Q: A small helical alanine sits in this site, with a nanobody touching both its side chain and its backbone. The target is the polymerase beta nucleotidyltransferase domain-containing protein of Pyrobaculum aerophilum.

Target sequence: MSLVEKLRQVDWGAVGARLVILHGSALWKASPRDIDLVIYTDRDVEEVMLNAMEAVENVAGLPADVYAFGDVNEINCVLFLQAVANGVLIYNDLKGREVLIRAINVCNDYIIMREKVEFTKKFIKGVLRRVTQ

Starting nanobody: EVQLQASGGGLVQPGGSLRLSCAASGIIGSILRRSWYRQAPGKQREVVATITFLGEINYQDSVEGRFTISRDMAKNTVYLQMNSLKPEDTAVYFCNALIVSDYLGEYWGQGTQVTVSS

Modelled complex:
Amino acid sequence: MSLVEKLRQVDWGAVGARLVILHGSALWKASPRDIDLVIYTDRDVEEVMLNAMEAVENVAGLPADVYAFGDVNEINCVLFLQAVANGVLIYNDLKGREVLIRAINVCNDYIIMREKVEFTKKFIKGVLRRVTQ
Amino acid sequence: EVQLQASGGGLVQPGGSLRLSCAASGIIGSILRRSWYRQAPGKQREVVATITFLGEINYQDSVEGRFTISRDMAKNTVYLQMNSLKPEDTAVYFCNALIVSDYLGEYWGQGTQVTVSS
């Protein structure tokens, strides 16, 4: 049974999670050291993190590294978008699906801002190089 | 419409090299990930290499050290430099992009054949 299949056996509703994304080295390594998860919950974040860690250890025999959030407007966009970019959706209910889409859209503005800054940095560097040569 | 155009495949001897290119056009939104996949006859399509919007790179174990993914942001193009090619690398290679706009979309290019044989 694959890691993804094992994780999908967990009753994530009972854990308190509404959205669960697997990411990180466990998707790429034959012998991962831990299981990286991003979780949305509308319950107490710390309690749900602990529940998730226990559930992961029970089904996979590995420790979990959990990032959990309860408010899309306070999300770590870099970590979240990397998890979406490199990850696998393990679980979502209807609210979890809404939050996934909303979090992507909130964090998309962050991506656009970073791209604009990087473009400006490259442009200024190019101008300075031409002037000093 | 998002279009991905993969090219650079061909016939090469074991130990040889090839460079694949995948140009993207018609993009609306932000690219989260560019990937190379491959599919050998009678096998499932498998991921070979990925590069994310932050520059994080991942390789399948069987190609790490031999293949290098890279990108040219100005041209919206990703590359796969394939060195020390082996017969088991023979497959159709596909490029893929994960793009976010009003929704999260996954897009595929047409395949390009890579054949490694003596």

How are substitutions judged?

A: Every structure and effect here comes from a computed model of the interface, with nothing measured. Numbering runs sequentially along each chain, without an antibody scheme, and that alanine is target A85.

Q: Binder R33, in CDR1, lies against A85 and hydrogen-bonds to its backbone. Is R33->M affinity-enhancing, affinity-reducing or neutral?

A: Affinity-reducing, as predicted, so the starting design remains the current lead. The candidate has no reliable placement, perhaps because methionine cannot donate that hydrogen bond.

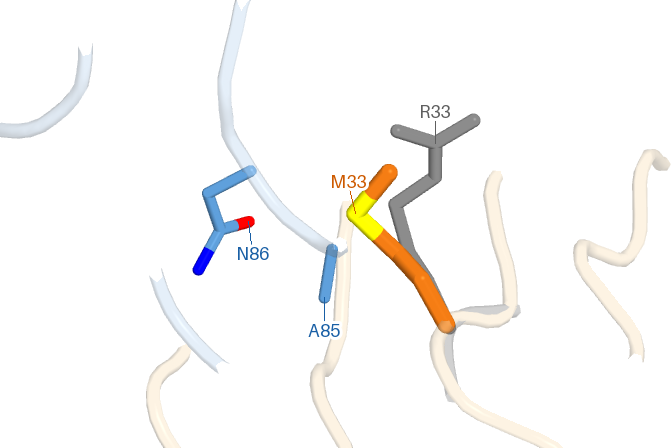
R33->M is overlaid on the earlier pose near target A85 and N86, with the old side chain gray, the new one orange and target residues blue. Throughout, dashed lines are the polar contacts of just the one model drawn; the discussion ignores those that don't recur across predictions.

Q: T50 in CDR2 rests against target W28. Is binding impaired by T50->Y?

A: Yes, predicted binding is impaired, and T50 stays. No dependable pose emerges; tyrosine may be too bulky here.

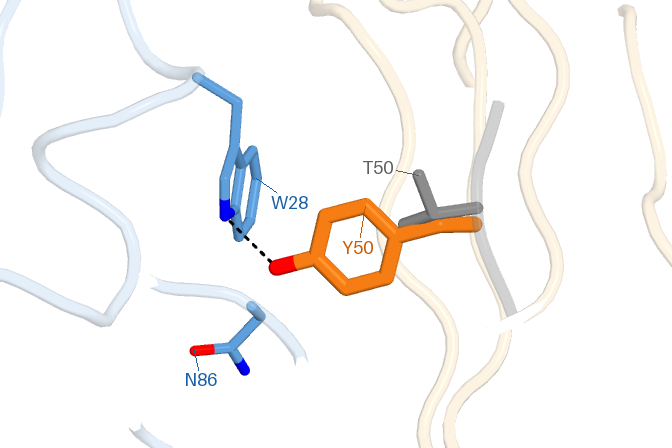
T50->Y is shown with target W28 and N86.

Q: F53 in CDR2 touches target L81, Q82 and I111. Does binding survive F53->I intact?

A: Yes, and it is predicted to improve, making this the current lead. I53 only grazes target N108. Binder L32 gains target I104, and binder L54 picks up target I111 as binder S30 loses it. The smaller side chain may let its neighbours settle better.

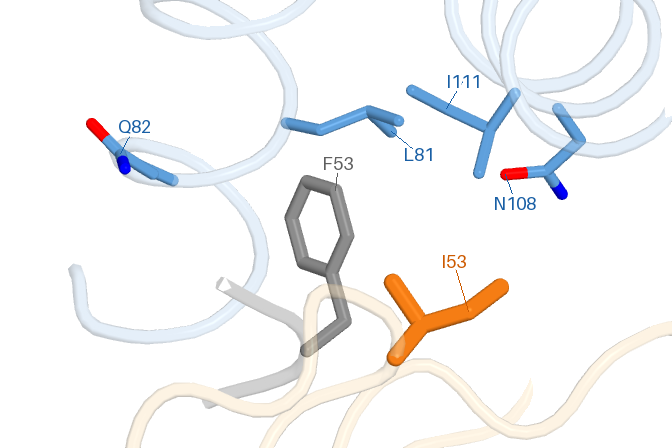
F53->I is shown with target L81, Q82, N108 and I111.

Q: V100 in CDR3 leans on target I104. Does V100->I hurt or help?

A: It hurts predicted binding, so valine stays. I100 still meets I104, and binder N58 gains a hydrogen bond to target N86, so the contacts don't explain the decline.

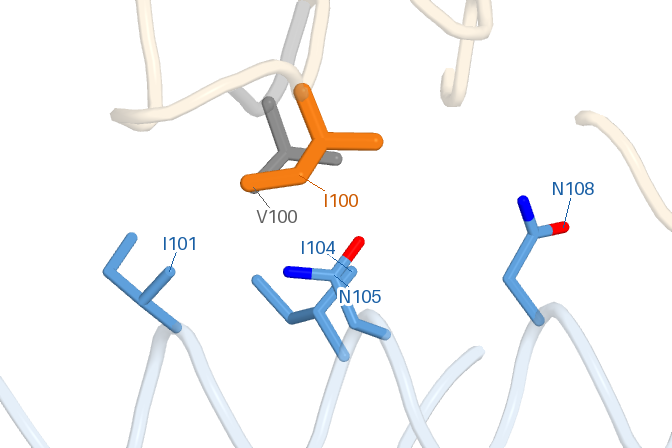
V100->I is shown with target I101, I104, N105 and N108.

Q: Neighbouring binder S101 brushes target I101 and N105. Does pairing V100->I with S101->G favour binding or disfavour it?

A: It strongly disfavours modelled binding, and neither is kept. The candidate cannot be placed with confidence. Glycine may loosen CDR3, though it isn't tested alone.

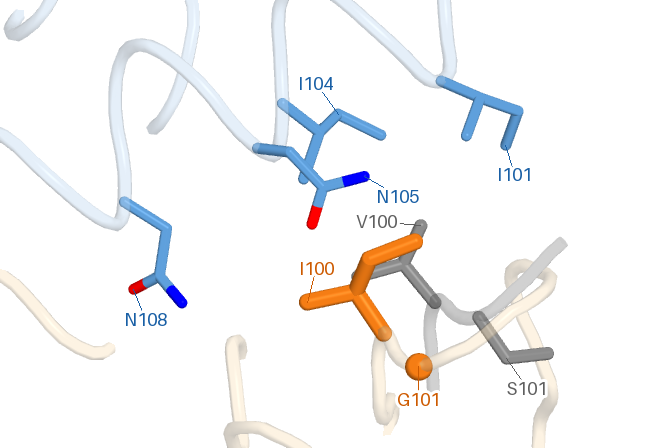
V100->I and S101->G are shown with target I101, I104, N105 and N108.

Q: S30 in CDR1 hydrogen-bonds to target N108, while L54 in CDR2 contacts target V78, Q82 and I111. Do S30->N and L54->F make the binder stickier?

A: No, far less sticky by prediction, and the current lead stands. With no trustworthy pose, the cause could be a disturbed hydrogen bond, a crowded ring or both.

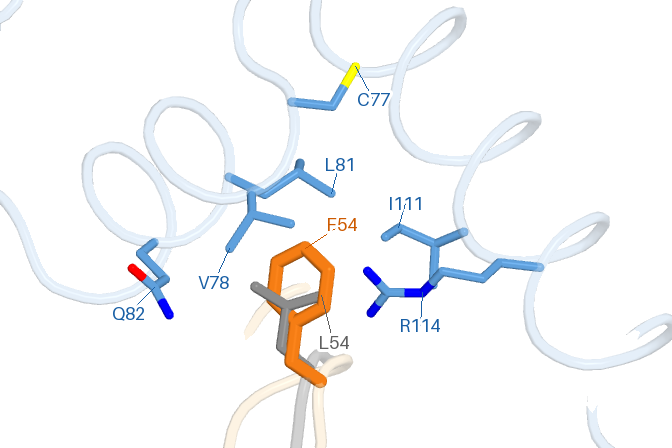
L54->F is overlaid on the earlier pose near target V78, L81, Q82 and I111.

Q: In CDR1, L32 touches target I104, and R33 bonds to the target's A85 backbone. How would you classify L32->T with R33->K?

A: Strongly affinity-enhancing in the prediction, and both enter the current lead. T32 nestles against target V84, A85 and I104, while K33 keeps the backbone bond and lies against A85. The pose shifts: the backbones of binder G29 and I31 hydrogen-bond to target N108, and binder S30 to target N105. Binder V47 and N58 leave target W28, and binder V100 leaves target I104. Smaller side chains plausibly let CDR1 reach the helix's asparagines, though this candidate cannot divide the credit.

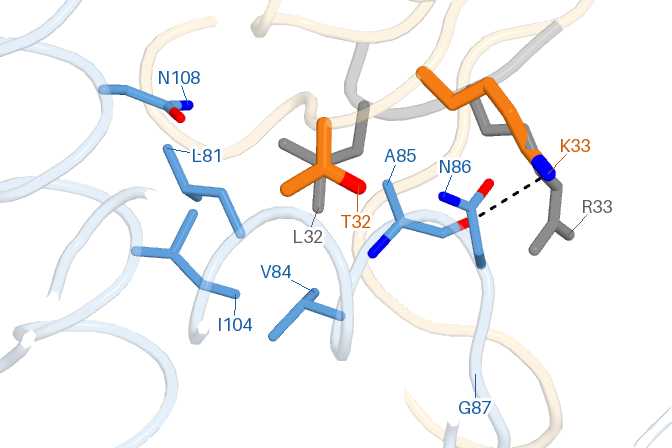
L32->T and R33->K are shown with target V84, A85, I104 and N108.

Q: Binder L54 now sits among target V78, L81, Q82 and I111. Is binding impaired by L54->F alone?

A: Yes, severely, the model predicts, so leucine stays. No convincing pose remains, suggesting that this patch cannot accommodate a rigid ring.

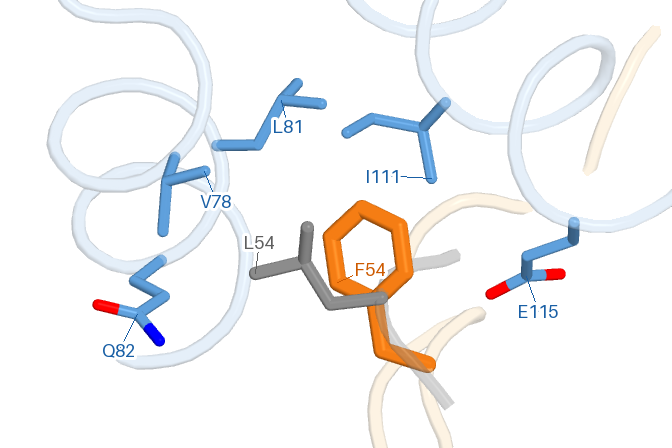
L54->F is shown with target V78, L81, Q82, I111 and E115.

Q: Y103 in CDR3 lies against target L89. Does binding survive Y103->D?

A: Yes, and predicted binding improves, so D103 joins the current lead. It has no stable target contact, leaving the gain unexplained. Negative charge might suit the surroundings of target R97, but that is conjecture.

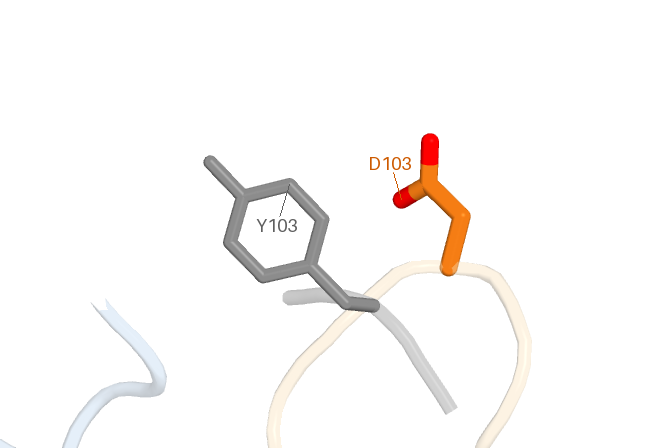
Y103->D is shown with the old binder overlaid on the new pose and no target residue near enough to draw.

Q: I31 in CDR1 bonds to target N108 through its backbone. Does I31->Y hurt or help?

A: It greatly hurts computed binding and is dropped. The backbone bond persists, but binder D102 loses contact with target L89. The large ring may disturb how the loops sit together.

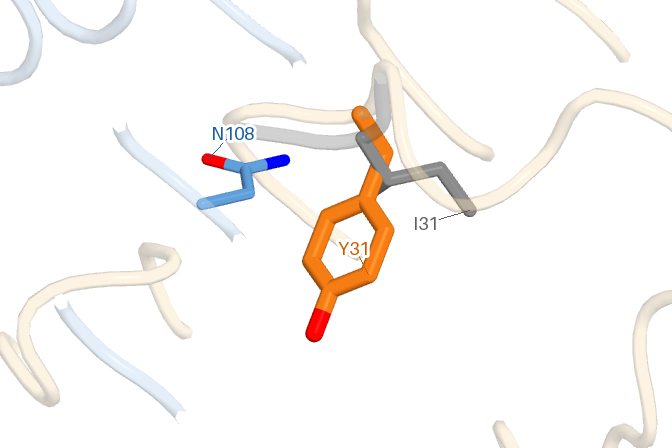
I31->Y is shown with target N108.

Q: Binder S101 now skims target G87, V88 and L89. Does S101->F favour binding or disfavour it?

A: It heavily disfavours predicted binding, so serine stays. F101 presses against target I21, V84, G87, V88, L89 and L100, yet binder L98 loses target A85 and binder D102 loses target L89. The ring may win its contacts by displacing the rest of CDR3.

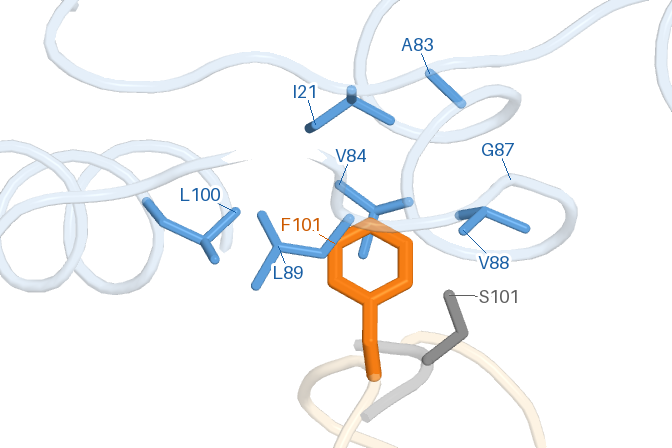
S101->F is shown with target I21, V84, G87, V88, L89 and L100.

Q: Binder T32 touches target V84, A85 and I104. Does the reversion T32->L make the nanobody stickier?

A: No, much less sticky in the model, and T32 is retained. Leucine keeps only I104 and the pose shifts, breaking the bonds from binder G29 and S30 to target N108 and N105. Binder V100 gains target I101 and I104, and binder D103 forms a salt bridge with target R97, evidently without compensating. Since K33 is unchanged, threonine itself matters, probably by letting CDR1 sit close.

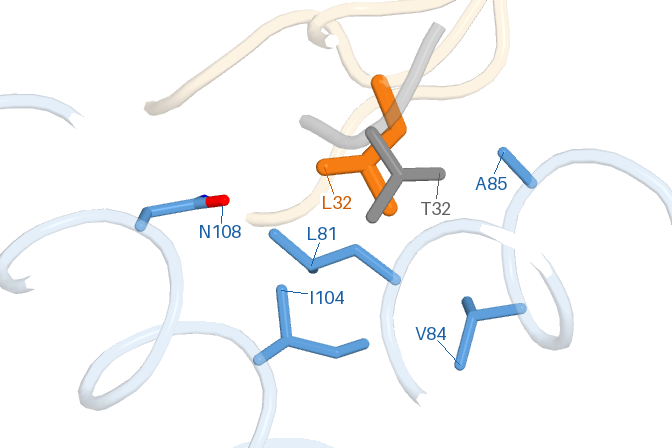
T32->L is shown with target L81, V84, A85, I104 and N108.

Q: Back at binder L54, against target V78, L81, Q82 and I111, how would you classify L54->M?

A: Affinity-reducing, by prediction, so the current lead holds. Methionine loses Q82 but keeps the others. Branched leucine seems to fit better than either a flexible chain or a ring.

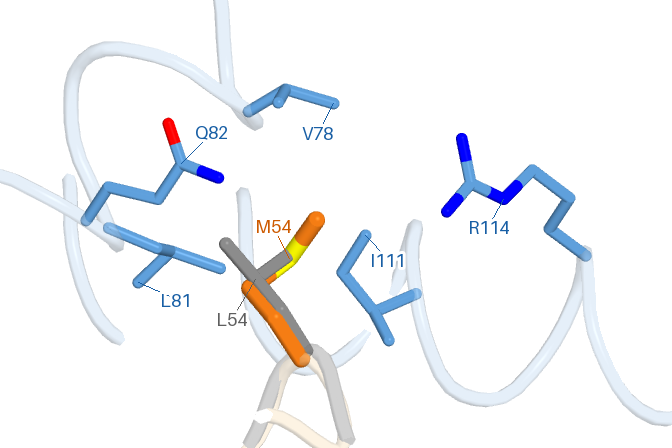
L54->M is shown with target V78, L81, Q82, I111 and R114.

Q: Binder V100 now contacts target V84, L89 and L100. Is binding impaired by V100->N?

A: Yes, it is expected to weaken, and valine remains. Asparagine holds only target L100, and its polar amide probably suits this greasy patch poorly.

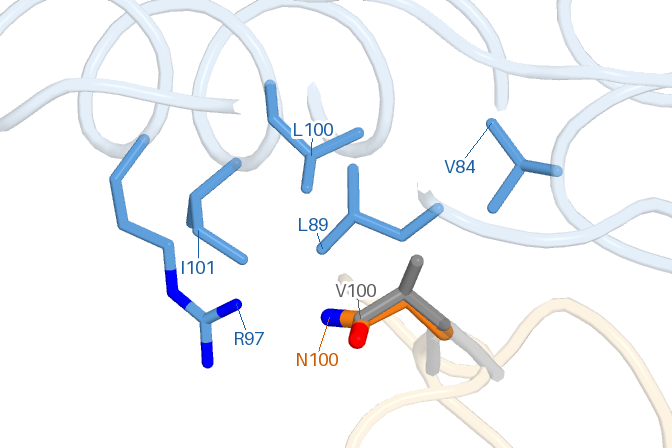
V100->N is shown with target V84, L89, R97, L100 and I101.

Q: Binder T32 meets target V84, A85 and I104, while binder S101 grazes target G87, V88 and L89. Does binding survive T32->L with S101->G intact?

A: No, predicted binding weakens, and neither is adopted. L32 keeps only target I104, and G101 just reaches target I101. The pose shifts, with the same CDR1 bonds lost and CDR3 contacts gained as with T32->L alone, so leucine probably drives it. The setback is smaller here, which the contacts don't explain.

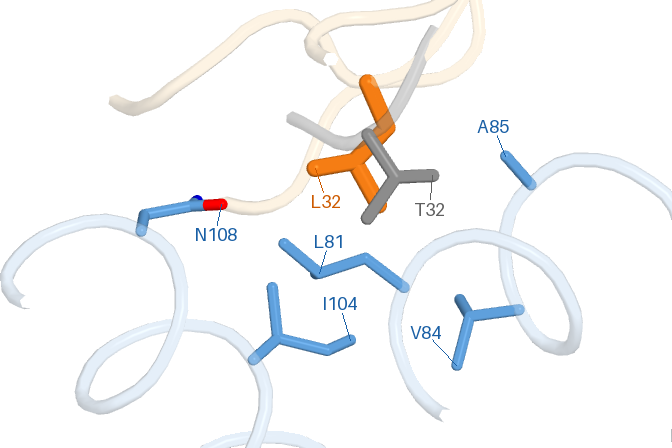
T32->L is shown with target L81, V84, A85, I104 and N108.

Q: Which candidate is best overall?

A: The one carrying L32->T, R33->K, F53->I and Y103->D: EVQLQASGGGLVQPGGSLRLSCAASGIIGSITKRSWYRQAPGKQREVVATITILGEINYQDSVEGRFTISRDMAKNTVYLQMNSLKPEDTAVYFCNALIVSDDLGEYWGQGTQVTVSS

It is predicted to bind far better than the start, with a confidently modelled interface.

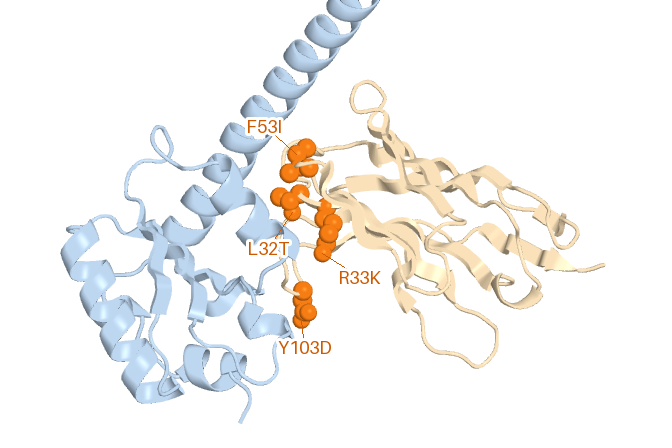
The whole final complex is shown with the target pale blue, the binder pale orange and side chains that differ from the start as orange spheres.

Q: What does this target want from a binder?

A: The predictions favour a close-fitting CDR1: small threonine at 32 against target V84, A85 and I104, a donor such as lysine at 33 for the A85 backbone, and binder residues 29 to 31 hydrogen-bonding to target N105 and N108.

In CDR2 they favour branched aliphatic residues at 53 and 54 over target L81 and I111, with binder E56 bonding to target Q82 and N86. In CDR3 they favour valine at 100 against target V84, L89 and L100, serine at 101 and aspartate at 103. Salt bridges from binder D102 to target R97 and from framework R71 to target E115 complete the model, though no substitution tests them.

They disfavour aromatic rings at binder positions 31, 50, 54 and 101, leucine at 32, methionine at 33 or 54, and asparagine at 100, as well as isoleucine there in the earlier pose. Extra contacts from one large side chain appear to be worth less than loops that sit well together.